A protein surface that mixes oily side chains with charged ones sets a binder two tasks at once: cover the hydrocarbon, and leave each nearby charge either a partner or access to water. That was the problem posed by this site on 2-amino-4-hydroxy-6-hydroxymethyldihydropteridine pyrophosphokinase from Prevotellaceae, where methionine, leucine and isoleucine lay among lysines and glutamates.

Target sequence: MAENKKLILSLGSNYNHEKNITEAISLLKKMFGKDDIVFSRQLWTNPIDIKSDKFLNCILFTHTSCGLDEVEKNMKELERICGRTKEEKKENIIKIDIDILQYGDLKLHDKDWARGYVKELMKECPF

Starting design, a 64-residue minibinder: SLEETAAALMRAAVAALRLRKELEEAGGPSGEIDRVIDALLRELRRMSRENARRMERRARRRRQ

The predicted pose of the binder on its target:
């Protein structure tokens, strides 16, 4: 039986940061409902494993009745709607990354949880 | 199942968001698409709230 699962997402952009983060936030507010969604403040970070401009990051806290695979598919489609392309990714341009950090009790992306910005922004978690 | 219905509603909402973007890029009106998106997501949220109330009622009965 599907339950209302906690969902924690990480947003990141290294190109047209404010515009792309603002667009992603607007779409996510529509998808999850503005009354059930909390966004952290935004923090700048240095890129890891790629040569690019700095990233602007924030974390979203919400709930979903969807399964994990469906959330993954929906987030990839949302990245595409925000203009992410394979061509730009080859050039280390990330208009938007939307990663699932936690689904219910399941933590994902273990390396990201070790990063300072995640630890800092998770202080704003309302759960 | 509730999970299957939630997945279908969310997929429909995401598809409508994509169409909205395409209409905006072509210079077309997007107001009706926004209404469709809102309706799908209202239904999804209603289902989620109803399921949560059902689970709380079951938990309460087991405690009594």
């Amino acid at each position: 039986m599907a339950e209302n699962k906690k969902l924690i997402l990480s947003l990141g952009s290294n190109y047209n940061h404010e515009k792309n983060i603002t667009e992603a936030i607007s779409l996510l507010k529509k998808m999850f409902g503005k009354d059930d969604i909390v966004f952290s403040r935004q923090l700048w970070t240095n890129p890891i494993d790629i040569k690019s401009d700095k990233f602007l990051n924030c974390i979203l806290f919400t709930h979903t009745s969807c399964g994990l695979d469906e959330v993954e598919k929906n987030m990839k489609e949302l990245e595409r709607i925000c203009g992410r392309t394979k061509e730009e990714k080859k050039e280390n341009i990330i208009k938007i990354d939307i990663d699932i950090l936690q689904y219910g009790d399941l933590k994902l992306h273990d390396k990201d949880w070790a990063r300072g910005y995640v630890k800092e922004l998770m202080k704003e978690c309302p759960f | 199942s509730l999970e299957e219905t939630a997945a279908a509603l969310m997929r429909a909402a995401v598809a409508a968001l994509r169409l909205r973007k395409e209409l905006e890029e072509a210079g077309g009106p997007s107001g009706e698409i926004d209404r469709v998106i809102d309706a799908l997501l209202r239904e999804l949220r209603r289902m989620s709230r109803e399921n949560a109330r059902r689970m709380e009622r079951r938990a309460r009965r087991r405690r009594q």

The structures here were predicted, and every verdict on binding was computed from them, not measured.

At the start, the binder's first helix laid Met10, Val14 and Leu17 against target Met31, while its Arg11 and Arg18 formed salt bridges with target Glu70 and Glu77. The second helix met target Lys30 through Asp38 and Leu41. A script chose the mutations, all in the binder, and applied each set to the best design so far, called the reference.

## Variant 1: positions 14 and 17

Together, p.Val14Thr and p.Leu17Trp were predicted to render the binder far less potent at binding the target. Val14 had rested against target Met31, Asn74 and Glu77, and Leu17 against Met31, but the variant could not be placed reliably. Threonine's hydroxyl may have been costly to bury, or tryptophan too large.

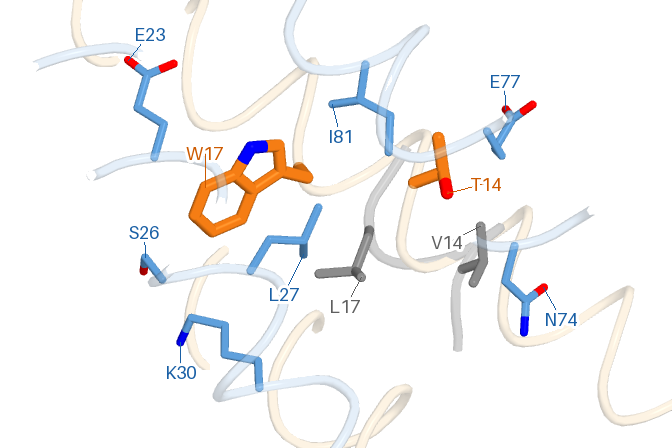
The p.Val14Thr and p.Leu17Trp mutations, old side chains in gray and new in orange, with target residues including Leu27, Lys30, Asn74 and Glu77 in blue. Only one of the repeated predictions is pictured each time, with dashes for its possible hydrogen bonds; the text follows the consensus of the predictions, so the two can differ.

## Variant 2: positions 2 and 21

Versus the reference, the variant with p.Leu2Tyr and p.Lys21Tyr was predicted to be much the weaker binder. Leu2 had only grazed target Met1 and Ala2, and Lys21 target Glu23 and Ile81. Such light contacts did not explain why no convincing complex emerged.

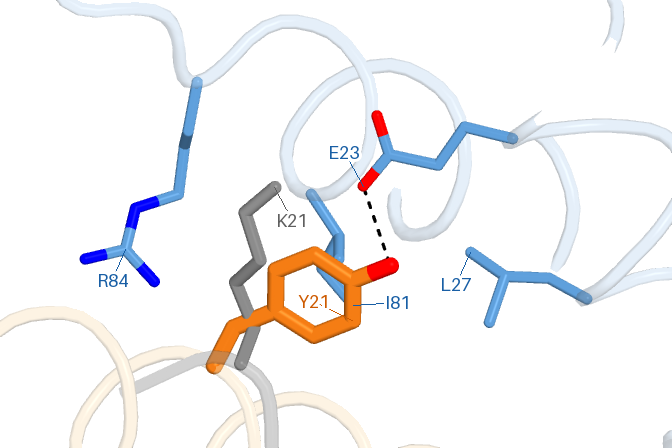
The p.Lys21Tyr mutation with target Glu23, Leu27, Ile81 and Arg84.

## Variant 3: positions 14 and 20

In terms of computed binding, p.Val14Met with p.Arg20Asp was a step backward from the reference, and the binder's placement became uncertain. Methionine may have been too long for valine's space among target Met31, Asn74 and Glu77. However, aspartate also reversed a charge that had skimmed target Leu27 and Lys30, so either mutation could have been responsible.

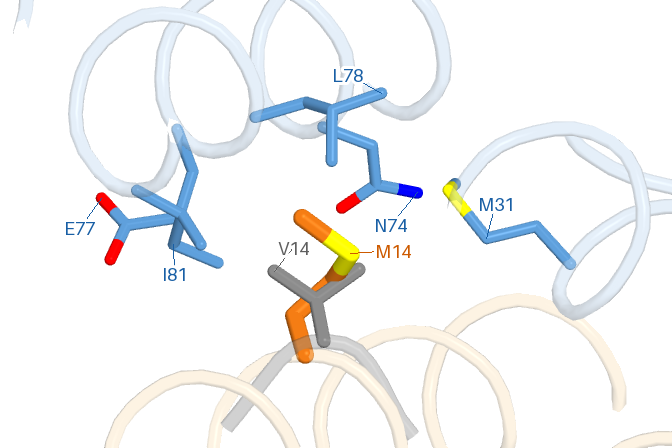
The p.Val14Met mutation with target Met31, Asn74, Glu77, Leu78 and Ile81.

## Variant 4: positions 21 and 38

Versus the reference, p.Lys21Leu with p.Asp38Gly was predicted to bind far worse, with no dependable binding geometry. Leucine removed a positive charge near target Glu23, and glycine removed the carboxylate that had paired with target Lys30. Glycine's flexibility may also have loosened the second helix.

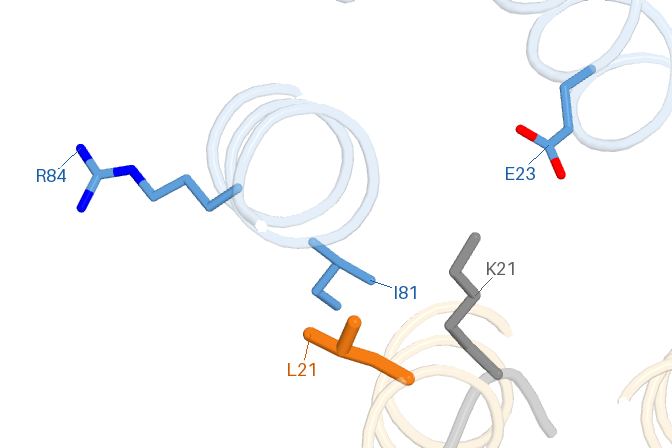
The p.Lys21Leu mutation with target Glu23, Ile81 and Arg84.

## Variant 5: position 54

As modelled, p.Arg54Pro left the binder about as potent at binding the target as before. Arg54, late in the second helix, had just brushed target Met1, and proline made no lasting contact. Proline usually disrupts helices, but this position was probably too peripheral to matter. The mutation was not kept.

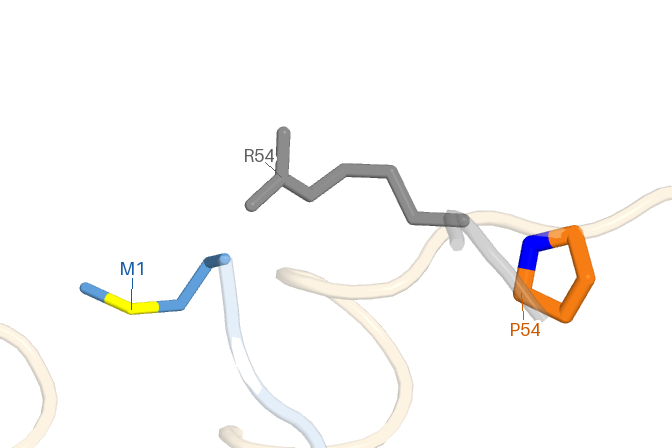
The p.Arg54Pro mutation with target Met1.

## Variant 6: positions 17 and 18

The variant carrying p.Leu17Phe and p.Arg18Met was expected to be a much weaker binder than the reference, and its position on the target was unresolved. Methionine could in principle mimic Arg18's contact with target Ile81, but not its salt bridge to Glu77. Phenylalanine's rigid ring may also have fitted poorly beside target Met31.

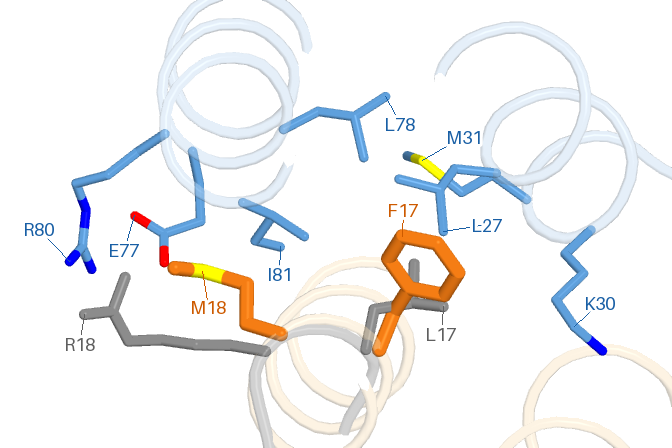
The p.Leu17Phe and p.Arg18Met mutations, overlaid on the reference pose, with target residues including Met31, Glu77 and Ile81.

## Variant 7: position 17

For predicted binding, p.Leu17Ala was a large step backward from the reference. This one mutation was enough to leave the complex ill defined. Alanine suits helices well, so the likely cause was lost hydrophobic contact: a methyl group would fall short of target Met31, which leucine had reached.

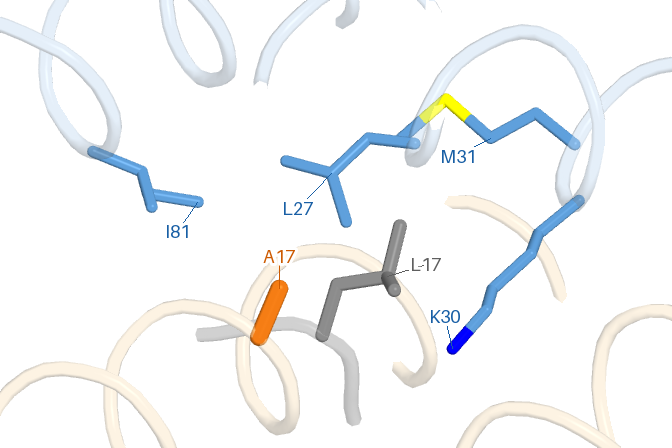
The p.Leu17Ala mutation with target Leu27, Lys30, Met31 and Ile81.

## Variant 8: positions 14 and 17

Versus the reference, p.Val14Arg with p.Leu17Met bound far worse in the prediction, which yielded no trustworthy arrangement. Both original residues had leaned on target Met31. Arginine probably forced a long, charged group into a snug space, though trading leucine for the more flexible methionine may have contributed.

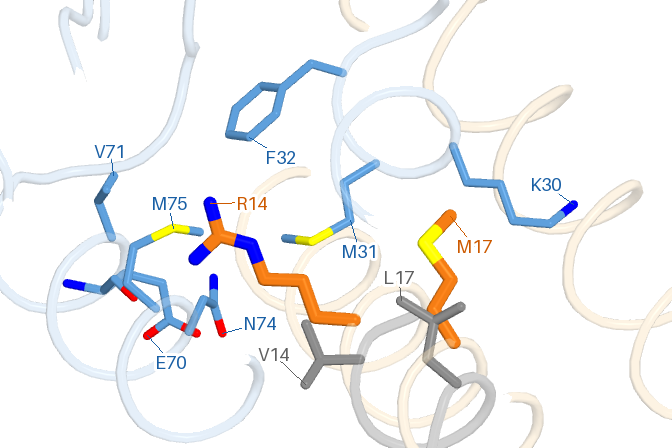
The p.Val14Arg and p.Leu17Met mutations, overlaid on the reference pose, with target residues including Met31, Phe32 and Asn74.

## Variant 9: positions 6 and 17

Combining p.Ala6Tyr and p.Leu17Tyr was computed to render the binder far less potent at binding. Ala6 had sat against target Ser65 and Leu17 against target Met31, whereas the variant found no clear seat. Either bulky ring could have held the first helix off the surface.

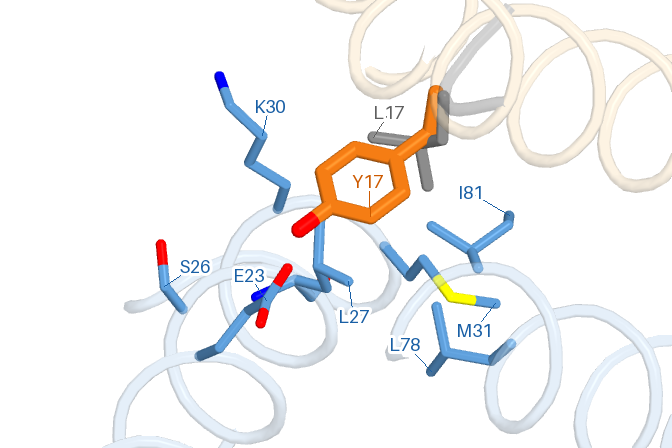
The p.Leu17Tyr mutation, overlaid on the reference pose, with target residues including Leu27, Lys30 and Met31.

## Variant 10: position 10

Versus the reference, the p.Met10Val variant was predicted to be the weaker binder by far, and its placement was doubtful. Met10 had spanned target Met31 and Cys66. Valine is also hydrophobic, but it is shorter and branches next to the backbone, which suggested that reach and shape mattered here.

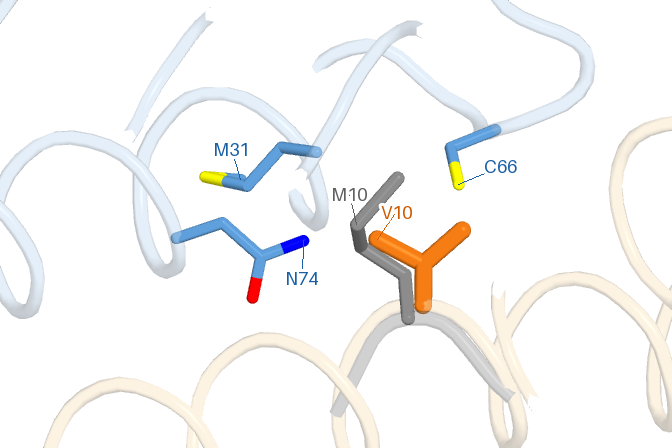
The p.Met10Val mutation, overlaid on the reference pose, with target Met31, Cys66 and Asn74.

## Variant 11: positions 3 and 45

In terms of modelled binding, p.Glu3Trp with p.Arg45Asp was a major step backward, leaving no reliable complex. Binder Glu3 had touched target Ala2 and accepted a hydrogen bond from the backbone of target Gly67, a role tryptophan's side chain cannot fill. Aspartate probably lacked the length that brought Arg45 to target Gly33.

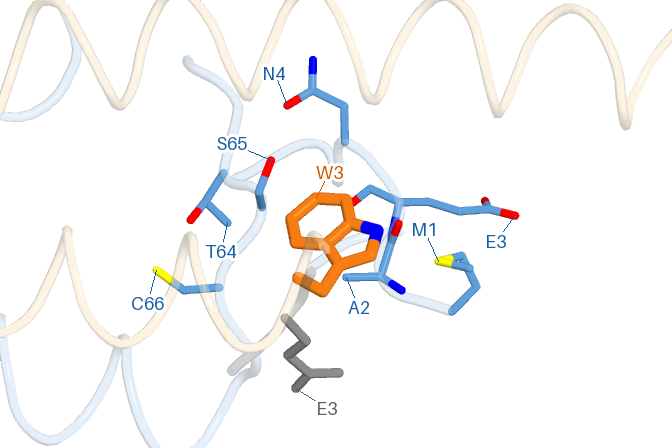
The binder's p.Glu3Trp mutation, overlaid on the reference pose, with target residues including Ala2, Ser65 and Cys66.

## Variant 12: positions 20 and 36

Versus the reference, p.Arg20Asn with p.Val36Ala was predicted to bind better. Arg20 had skimmed target Leu27 and Lys30, Val36 had made no consistent contact, and neither replacement engaged the target.

Elsewhere, binder Leu17 gained contact with target Leu27 and Lys30, and Met10 with target Phe32. Binder Leu41 left target Met31, and Ser48 lost its hydrogen bond to target Ser65. Removing a bulky positive group near Lys30 may have let the first helix settle, though neither mutation was tested alone. Both were carried into the new reference.

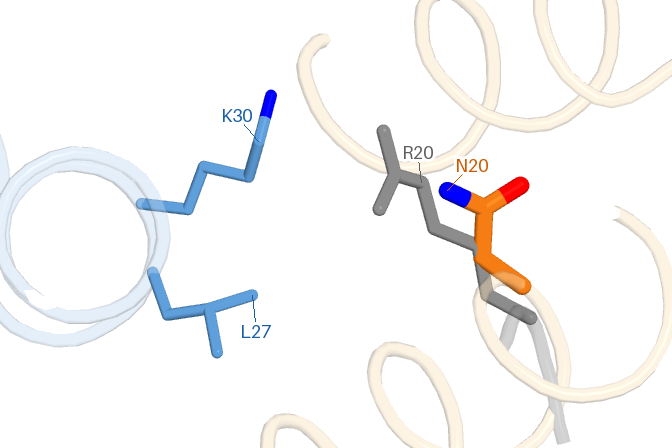
The p.Arg20Asn mutation with target Leu27 and Lys30.

## Variant 13: positions 24 and 48

Together, p.Glu24Pro and p.Ser48Ala were predicted to render the binder less potent at binding. Neither position held a persistent contact before or after, so the interface offered no explanation. Proline, which lacks a backbone amide hydrogen, may have disturbed the end of the first helix.

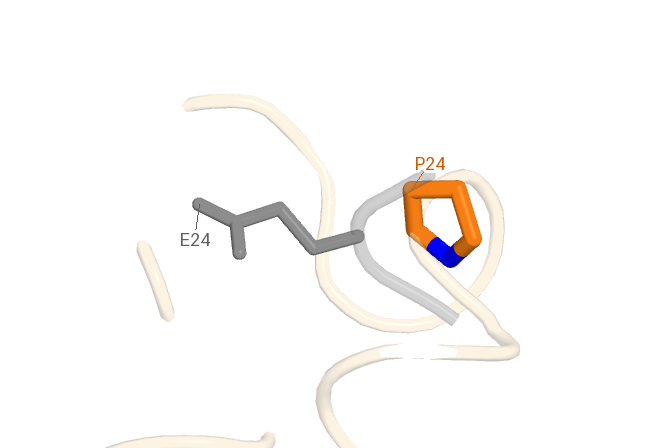
The p.Glu24Pro mutation, with no target residue near enough to draw.

## Variant 14: positions 13 and 48

Versus the reference, the variant with p.Ala13Lys and p.Ser48Ala was expected to be the stronger binder. Both positions gained faint contacts, Lys13 with target Met31 and Ala48 with target Glu3 and Ser65. Meanwhile, binder Glu3 lost its hydrogen bond to target Gly67, and binder Asp34 a salt bridge to target Lys30.

That exchange did not clearly explain the gain. Lysine's reach or alanine's preference for helices could have helped, and both mutations passed into the new reference.

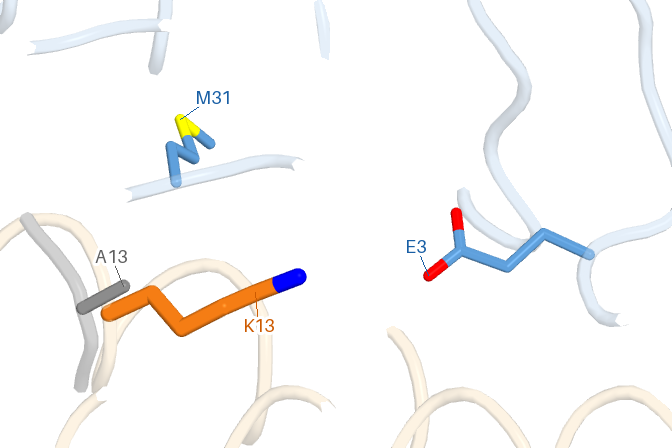
The p.Ala13Lys mutation with target Glu3 and Met31.

## Variant 15: positions 13 and 55

In terms of predicted binding, p.Lys13Phe with p.Met55Gln was a large step backward from the reference. Phenylalanine pressed against target Leu27, Lys30 and Met31, while position 55 lost a slight contact with target Ser65. The binder also shifted, separating Val14 from target Met31, Leu17 from target Lys30 and Arg45 from target Phe32. The ring may have won its contacts at its neighbours' expense.

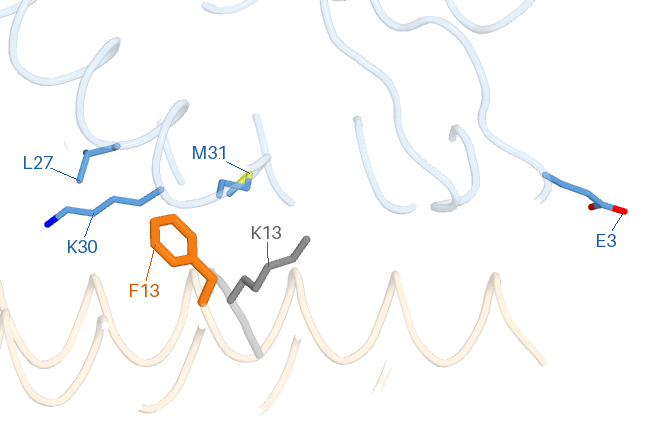
The p.Lys13Phe mutation with target Glu3, Leu27, Lys30 and Met31.

## Variant 16: position 24

Versus the reference, p.Glu24Arg was computed to bind better. Glutamate had made no regular contact, and arginine lay near target Lys30, a meeting of like charges that would not itself favor binding. The benefit was perhaps indirect, since binder Lys21 gained a hydrogen bond to the backbone of target Ile81. This variant became the reference.

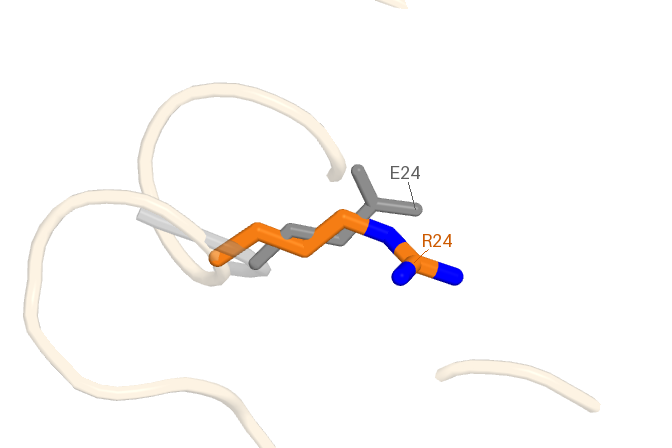
The p.Glu24Arg mutation, with no target residue within drawing range.

## Variant 17: positions 11 and 17

Pairing p.Arg11Leu with p.Leu17Trp was predicted to render the binder far less potent at binding, with no credible placement. Leucine could not replace Arg11's salt bridge to target Glu70, and tryptophan may have crowded the spot where Leu17 met target Leu27 and Lys30.

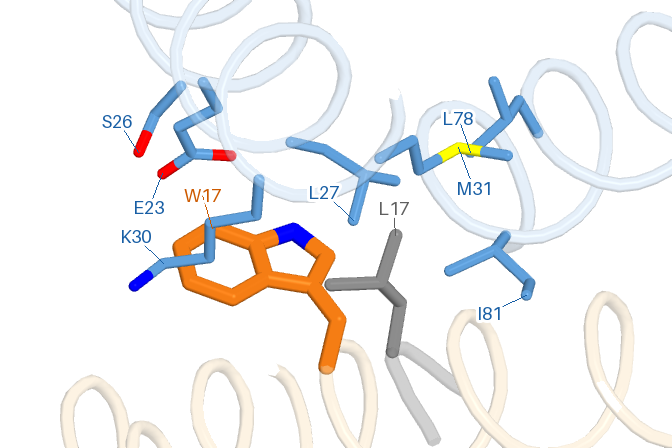
The p.Leu17Trp mutation with target residues including Leu27, Lys30, Met31 and Ile81.

## Variant 18: position 13

Versus the reference, the p.Lys13Pro variant was modelled as a much weaker binder. By this stage Lys13 lay along target Met31 and hydrogen-bonded to its backbone, whereas proline scarcely reached that residue. Binder Met10 traded target Val71 and Asn74 for Glu70, which binder Ala7 no longer touched. A proline in mid-helix probably distorted the binding face.

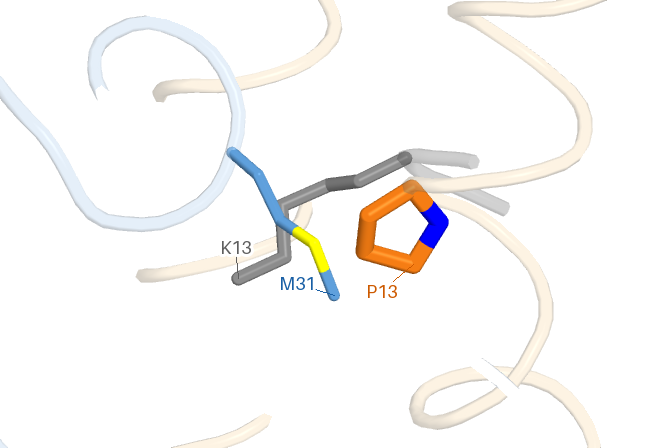
The p.Lys13Pro mutation with target Met31.

## Variant 19: position 10

Tried on the updated reference, p.Met10Val was a large step backward in predicted binding. Methionine had contacted target Met31, Cys66, Val71 and Asn74, but valine retained only Cys66 and Asn74, supporting the idea that length mattered. A new contact between binder Met55 and target Glu3 evidently did not compensate.

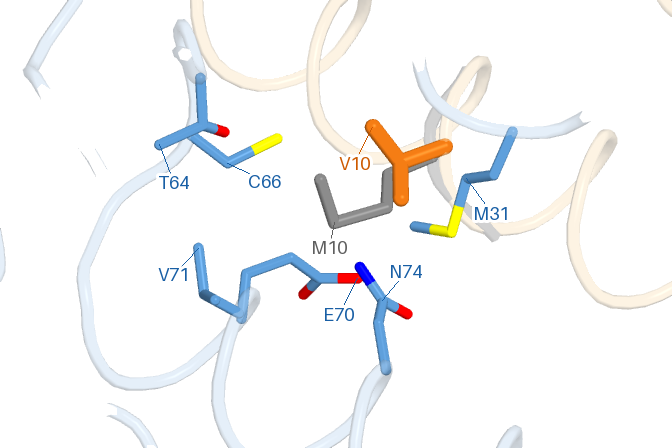
The p.Met10Val mutation with target residues including Met31, Cys66, Val71 and Asn74.

## What this target wants

The best design was variant 16, carrying p.Ala13Lys, p.Arg20Asn, p.Glu24Arg, p.Val36Ala and p.Ser48Ala. It was predicted to bind far better than the starting design, with a confidently modelled interface.

Final sequence: SLEETAAALMRAKVAALRLNKELREAGGPSGEIDRAIDALLRELRRMARENARRMERRARRRRQ

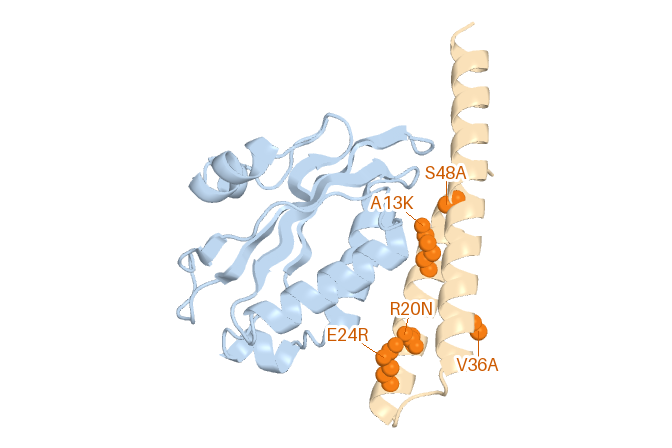
The whole final complex, with the target in pale blue, the binder in pale orange and side chains that differ from the start as orange spheres.

The predictions favored a hydrophobic stripe along the binder's first helix, covering target Met31 and its neighbours. That meant a long, flexible methionine at position 10, a compact valine at 14 and a leucine at 17. Single mutations showed the cost of shortening positions 10 and 17, while the evidence for Val14 came only from paired changes.

Around that stripe, the favored design used long, positively charged side chains that offered both hydrocarbon contact and a polar tip. Binder Arg11, Arg18 and Lys21 paired with target Glu70, Glu77 and Glu23, respectively. Binder Lys13, Lys21 and Arg45 hydrogen-bonded to the target backbone at Met31, Ile81 and Lys30.

The predictions disfavored proline in the first helix, along with variants that put aromatic rings at 13 or 17 or removed the arginine salt bridges, although the ring and arginine changes always came with a second mutation. Every predicted gain came from keeping the hydrophobic stripe's residues and adjusting the positions around them.